The starting design was a 66-residue minibinder whose two helices lay across strands and loops of its target, the beta subunit of N-methylhydantoinase A/acetone carboxylase (possibly a single domain of it).

Target sequence: MNNFTFGNTDFQYYETICGGSGAGSGFSGTDAVHTHMTNSRITDPEILETRFPVLLEEFSTREGSGGDGKFRGGNGVVRKLRFLKDMNAAILSSHRKFPPFGLKGGMPARCGRNAIVRRDGNVLEIGGQAEVELKAGELFVIETPGGGGYGKKEKLEG

Starting design: QHFSKYEKEFLEFIAEKIMKILTKIFQYFSKKFKKEGDEKGRKKLFKIFRKLRRPIMKFMKFIENQ

Folding the sequences together gives this model.
């Protein structure tokens, strides 16, 4: 679960950002980028940037975030939003502390991560549930968790 | 841990839905106050919105620690 809101006295914006889905018996997990293309659409970057004082600087697959296994879990995403005006933001997210577990011997996925890049370039790591004030020019970084793997990974031919 | 994986997922889904509803209510009244030129009302509304969001964040943290 990755819920991101931002706004001020004039507006509020809300989005849900997918993580990678877990693998199961006979199937691999789905990458969050693919889920957003098919099932959980997110506001088009052009529309987002037209309606709100933000730039979408990155929305990409978080490579290696899915858990290994006989069937691999899906990868999360990297989403970076730069604010063009001072902004109040809140992140409500899970799996920043505890990784999504694997099933039937599958490996856990990587935890999500939330961070702010301040004007001076300092990176502030923030928790899964936080309200923050951002100044114009600052970047909010959201890395969603991958999905857990399923099944014990078969040994390579040796 | 007191909650199953499915119970945690359900409770997180509920928290997300409450947050979405709260945001939609804010958007509705913010537009109304803006149309009326009520700057003071919009500032008050924004403070109330943040106060109402805080328990939702605390609930999410509680679920995480179960």
């Amino acid at each position: 679960m990755n819920n991101f809101t931002f706004g001020n006295t004039d507006f509020q914006y809300y989005e849900t950002i997918c993580g990678g889905s877990g693998a199961g018996s006979g199937f691999s997990g789905t990458d969050a980028v693919h889920t957003h293309m098919t099932n959980s659409r997110i506001t088009d970057p052009e529309i987002l940037e037209t309606r709100f004082p933000v730039l979408l600087e990155e929305f990409s697959t978080r490579e290696g975030s899915g858990g290994d296994g006989k069937f691999r879990g899906g990868n999360g995403v990297v989403r970076k939003l730069r604010f063009l005006k001072d902004m109040n933001a809140a992140i409500l997210s899970s799996h920043r502390k505890f990784p999504p577990f694997g099933l039937k011997g599958g490996m856990p996925a990587r935890c999500g991560r939330n961070a702010i890049v301040r004007r001076d370039g300092n990176v502030l790591e923030i928790g899964g549930q936080a309200e923050v004030e951002l100044k114009a020019g600052e970047l909010f970084v959201i890395e969603t968790p991958g999905g857990g793997g399923y099944g014990k990974k078969e040994k390579l031919e040796g | 841990q007191h909650f199953s994986k499915y119970e945690k997922e359900f409770l997180e889904f509920i928290a997300e839905k409450i947050m979405k509803i709260l945001t939609k209510i804010f958007q509705y009244f913010s537009k109304k106050f803006k149309k009326e030129g009520d700057e003071k009302g919009r500032k008050k509304l924004f403070k109330i919105f943040r106060k109402l969001r805080r328990p939702i964040m605390k609930f999410m943290k509680f679920i995480e620690n179960q």

The binder's first helix ran past target Gln12 and Tyr14, while its second stretched from target Thr9 and Asp10 across Asn88, Ala90 and Leu92 to Gln129 and Glu131. All structures and outcomes here were computed, and no affinity was measured. Each variant was built on the best design so far, called the reference, and compared with it.

Changing Phe49 to Leu in the second helix was predicted to be neutral. Leucine rested against target Gln12 as the ring had, suggesting that a smaller hydrophobic group sufficed. The starting design remained the reference.

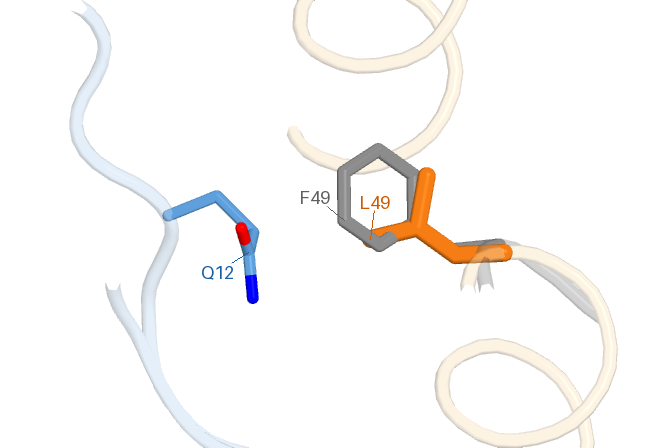
Phe49 to Leu beside target Gln12, with the old side chain in gray, the new one in orange and the target in blue. These views use one predicted model apiece and draw its polar contacts as dashes; a bond that most other predictions lack is treated as absent in the text.

Lys5 to Gln together with Arg53 to Tyr was predicted to be deleterious. Gln5 kept the lysine's contact with target Phe101. Arg53, however, had hydrogen-bonded to target Thr5 and Asn88 and formed a salt bridge with Glu131, whereas tyrosine only packed against Ala90. Losing that polar network was the likelier cause, though the substitutions were not separated.

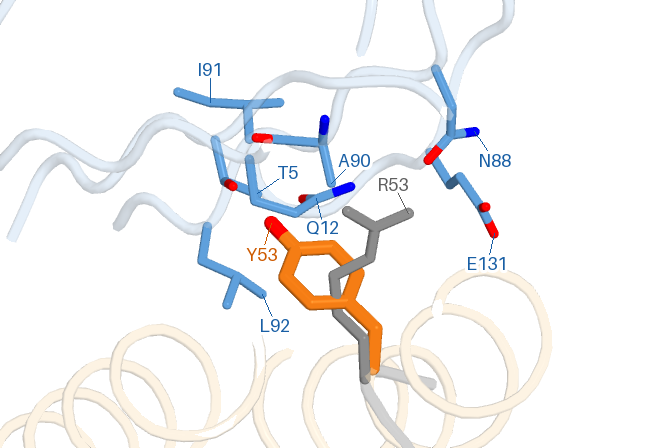
Arg53 to Tyr among target Thr5, Asn88, Ala90 and Glu131.

Predicted binding was essentially unchanged by Lys20 to Leu in the first helix. Both side chains lay against target Tyr14, so the lysine's charge appeared dispensable.

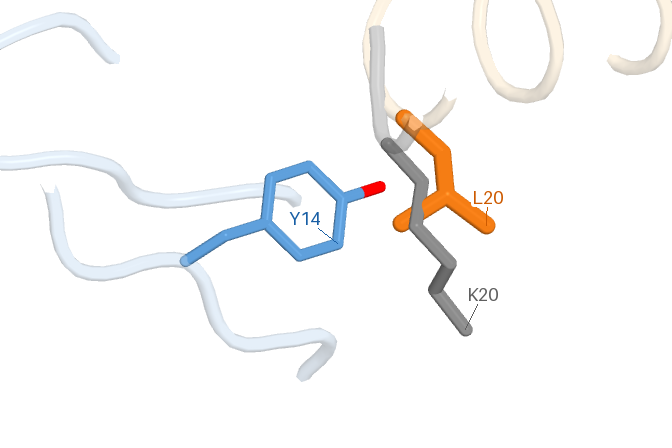
Lys20 to Leu next to target Tyr14.

With Phe46 to Leu, predicted binding was weaker. From the second helix, the ring had covered target Gly7, Asn8, Thr9 and Asn88, while leucine reached only Asn8 and Thr9. A broad, flat side chain probably fitted this surface better than a short, branched one.

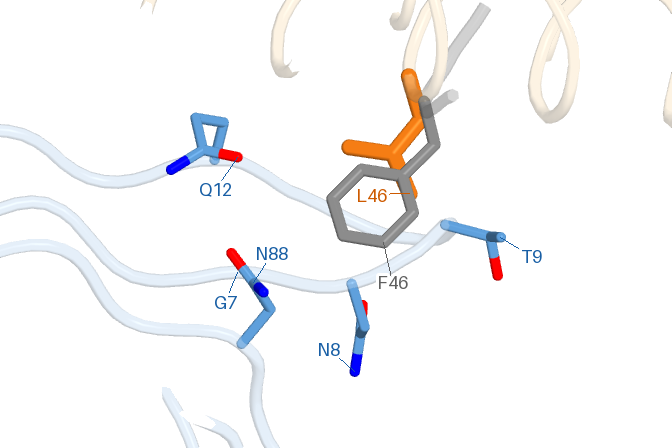
Phe46 to Leu with target Gly7, Asn8, Thr9 and Asn88.

The variant combining Arg53 to Ile and Met57 to Val was predicted to be deleterious. Isoleucine gave up the arginine's hydrogen bonds and salt bridge and scarcely reached the target. Valine held target Ala130 but lost the methionine's contacts with Leu92 and Gln129. Either shortening could have been responsible.

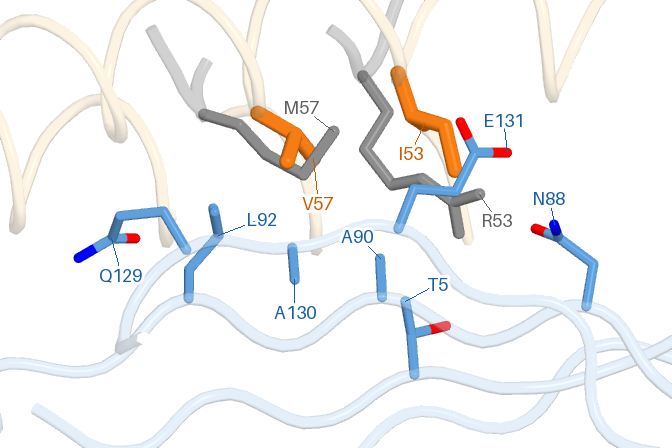
Arg53 to Ile and Met57 to Val facing target Asn88, Leu92, Gln129, Ala130 and Glu131.

Glu12 to Ala with Glu16 to Ile, both in the first helix, proved neutral in the prediction. Glu12 had only grazed the target, and alanine made no lasting contact. Ile16 exchanged a hydrogen bond to target Thr16 for packing against Asn3 and Leu92, while staying on Met1. The gains and losses may have balanced.

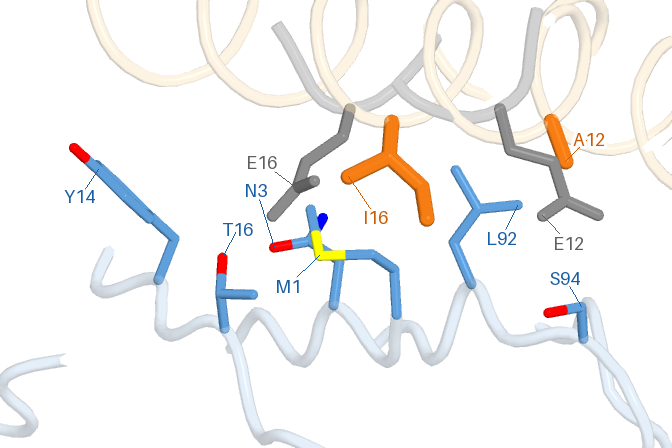
Glu12 to Ala and Glu16 to Ile near target Met1, Asn3, Thr16 and Leu92.

Thr23 to Val gave stronger predicted binding. Both residues packed from the first helix against target Gln12 and Tyr14, so the contacts alone did not explain the gain. Valine has a methyl in place of threonine's hydroxyl, which plausibly suited a packed position where the hydroxyl had no hydrogen bond to the target. This variant became the reference.

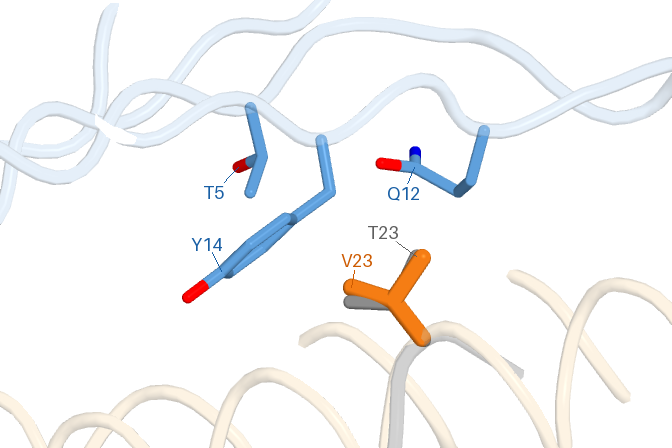
Thr23 to Val with target Gln12 and Tyr14.

Predicted binding was much weaker after Glu12 to Arg and Met60 to Glu. Arg12 merely brushed target Met1. Met60, late in the second helix, had packed against target Met1, Leu92 and Gln129; glutamate kept Leu92 and hydrogen-bonded to Asn3 and Tyr14. Burying a charge beside a leucine may have cost more than those bonds repaid, although Arg12 could have contributed.

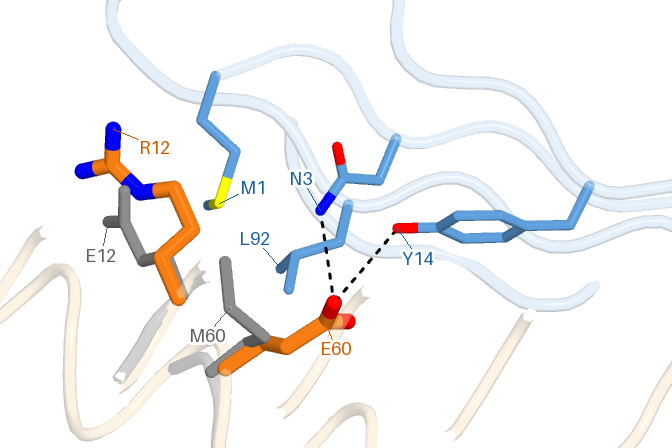
Glu12 to Arg and Met60 to Glu near target Met1, Asn3, Tyr14 and Leu92, with the old binder laid onto the new pose.

Shortening Gln27 to Asn in the first helix was predicted to be beneficial. Asparagine preserved the hydrogen bond to the backbone of target Gln12 and also packed against that residue, while binder Phe26 gained contact with target Thr9. The shorter amide may have allowed a closer fit. It joined Val23 in the reference.

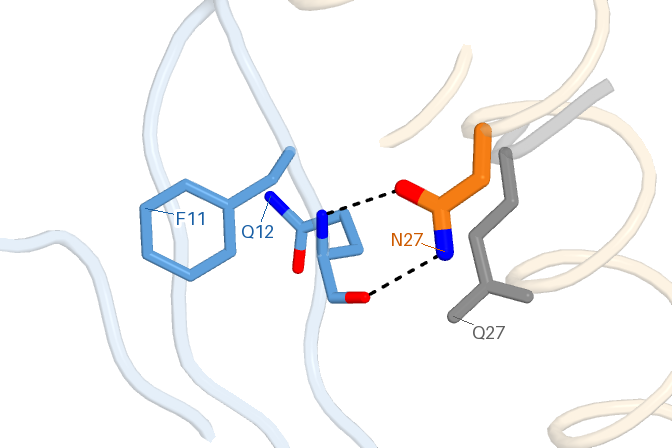
Gln27 to Asn beside target Phe11 and Gln12.

Lys43 to Ser was predicted to be neutral. Both side chains only skimmed target Thr9 from the second helix, so there was apparently little to lose.

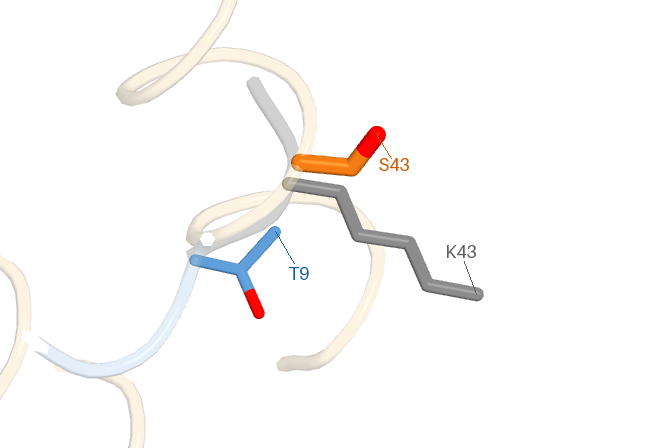
Lys43 to Ser near target Thr9.

Lys20 to Asn left predicted binding about the same. Asparagine stayed against target Tyr14 and added a hydrogen bond to Asn3, a reminder that a new bond need not bring a net gain. Lys20 was retained.

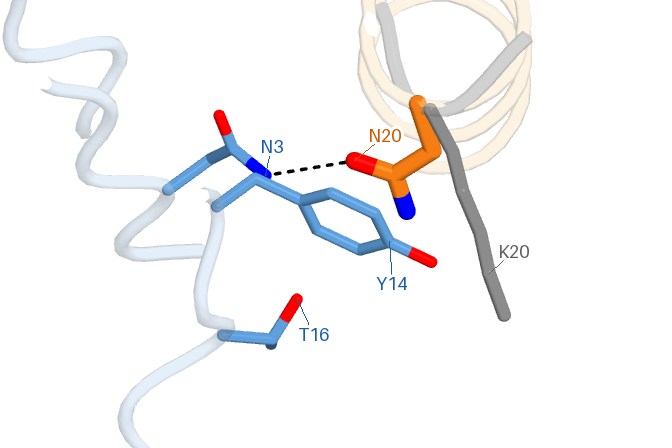
Lys20 to Asn with target Asn3, Tyr14 and Thr16.

Arg42 to Lys and Pro55 to Leu, both in the second helix, were together predicted to be beneficial. Lysine kept the salt bridge to target Asp10 and added packing against Thr9 and Asp10. Neither residue at position 55 made steady contact with the target, but removing a proline can regularize a helix, and binder Arg53 and Lys61 now packed against target Leu92 and Gln129, respectively. The credit could not be divided, and both substitutions entered the reference.

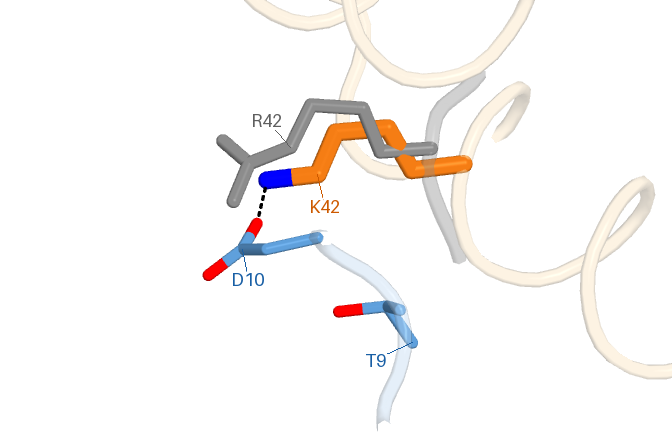
Arg42 to Lys beside target Thr9 and Asp10.

Pairing Phe46 to Tyr with Lys61 to Arg was predicted to be neutral. Tyrosine kept an aromatic ring on target Asn8 and Thr9, though it lost Asn88. Arginine packed against target Gln129 as lysine had and added a hydrogen bond to its backbone. Both substitutions conserved the side chain's general character, and neither was kept.

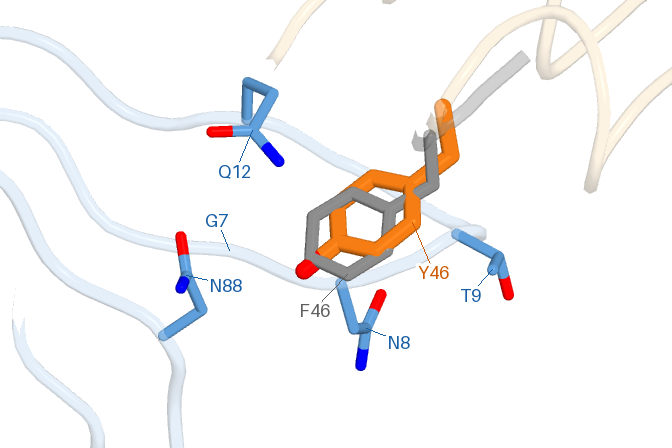
Phe46 to Tyr among target Asn8, Thr9 and Asn88.

Lys5 to Tyr made no appreciable difference to predicted binding. Near the start of the first helix, tyrosine met target Phe101 just as lysine had, and pairing aromatic rings there brought no evident advantage.

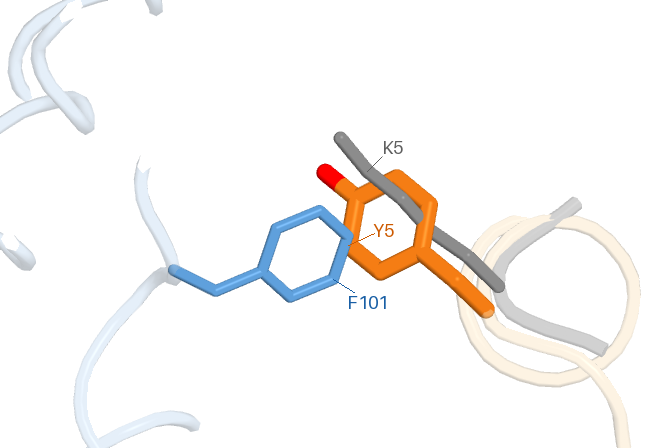
Lys5 to Tyr next to target Phe101.

Predicted binding became weaker with Lys61 to Leu. Lysine had lain against target Gln129, whereas leucine turned to Leu92. Contacts also changed along the first helix, where binder Lys5, Met19 and Val23 lost target Phe101, Leu92 and Tyr14, respectively. A long, basic side chain at position 61 may have helped hold the binder in place.

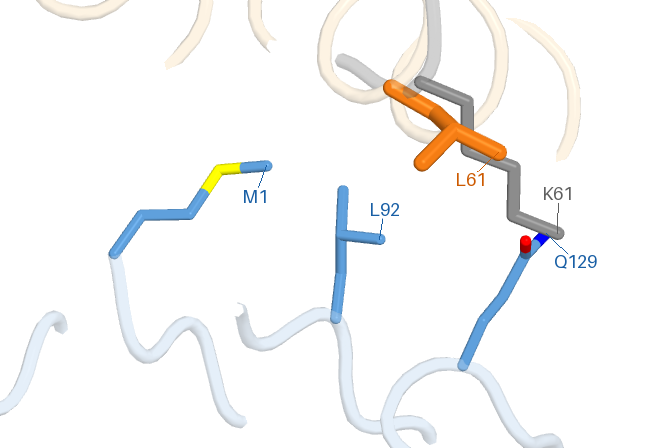
Lys61 to Leu with target Met1, Leu92 and Gln129, the old binder laid onto the new pose.

Phe46 to Asn plus Met60 to Ile was predicted to be deleterious. Asparagine kept target Thr9 and hydrogen-bonded to Gln12, but gave up Asn8 and Asn88. Isoleucine touched target Leu92 instead of Met1 and Gln129. The result agreed with a preference for a ring at position 46, though Ile60 may have shared the blame.

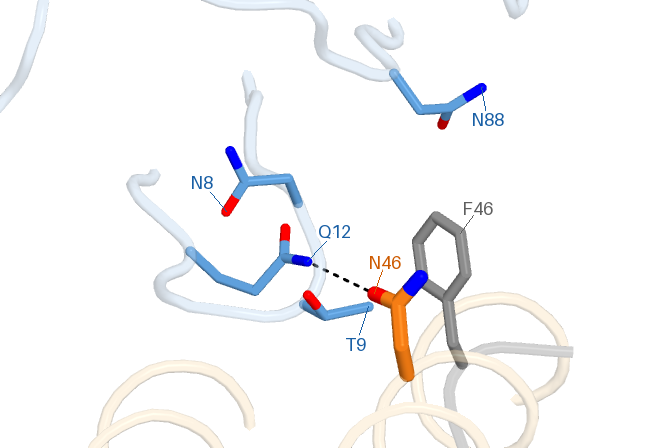
Phe46 to Asn with target Asn8, Thr9, Gln12 and Asn88.

Met19 to Arg with Met57 to Leu made predicted binding much weaker. Met19 had packed from the first helix against target Leu92; arginine kept that contact and hydrogen-bonded to Asn3, Thr5 and the Ala90 backbone. Leu57 retained most of the methionine's contacts but lost target Ala90, and binder Arg53 and Ile56 came away from target Leu92. A bulky, charged group may have disrupted this hydrophobic cluster, but neither substitution was tested alone.

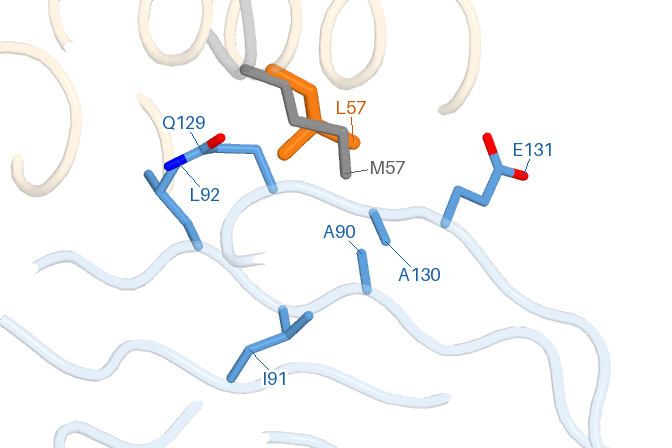
Met57 to Leu facing target Ala90, Leu92, Gln129, Ala130 and Glu131.

On its own, Phe46 to Tyr was predicted to be neutral. The ring again covered target Asn8 and Thr9 without Asn88. Since leucine had also lost Asn88 and fared worse, the ring itself seemed to matter more than that contact.

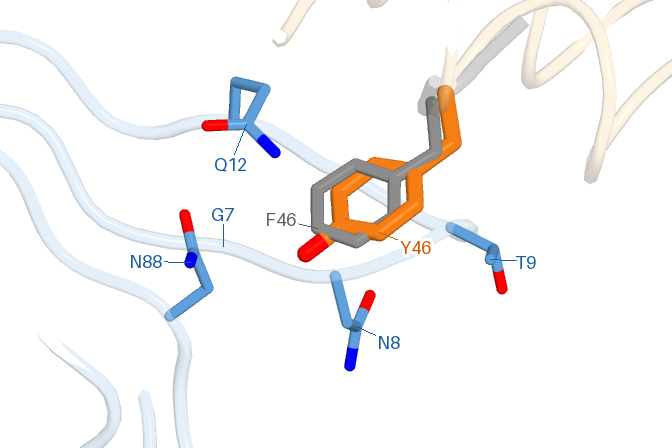
Phe46 to Tyr with target Gly7, Asn8, Thr9 and Asn88.

The best design overall carried Thr23 to Val, Gln27 to Asn, Arg42 to Lys and Pro55 to Leu. Its predicted binding was much stronger than that of the start, and its interface was modelled with confidence.

Final design: QHFSKYEKEFLEFIAEKIMKILVKIFNYFSKKFKKEGDEKGKKKLFKIFRKLRRLIMKFMKFIENQ

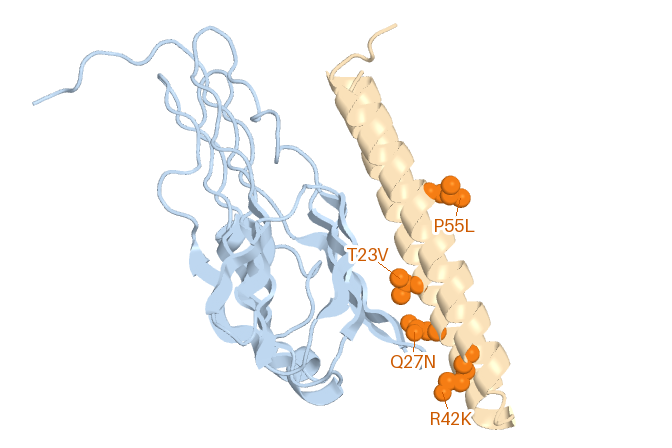
The whole final complex, with the target in pale blue, the binder in pale orange and the side chains that differ from the start as orange spheres.

For this target, the predictions favored a close-fitting first helix, with a small hydrophobic residue at position 23 against target Gln12 and Tyr14 and a short amide at 27 bonding to the Gln12 backbone. On the second helix they favored an aromatic ring at 46 over target Asn8 and Thr9, and a long, basic residue at 61 beside target Gln129. Lys42, facing target Asp10, and Leu55 in place of proline were favored as a pair.

On the evidence of paired substitutions only, they also favored keeping Arg53 for its polar network with target Thr5, Asn88 and Glu131, and methionines at 19, 57 and 60 around target Leu92 and Gln129. Binder positions 5, 12, 16, 20, 43 and 49 tolerated at least some change. The choices to avoid, as modelled, were a smaller, nonaromatic residue at 46, leucine at 61 and probably new charges beside target Leu92, even when they formed extra hydrogen bonds.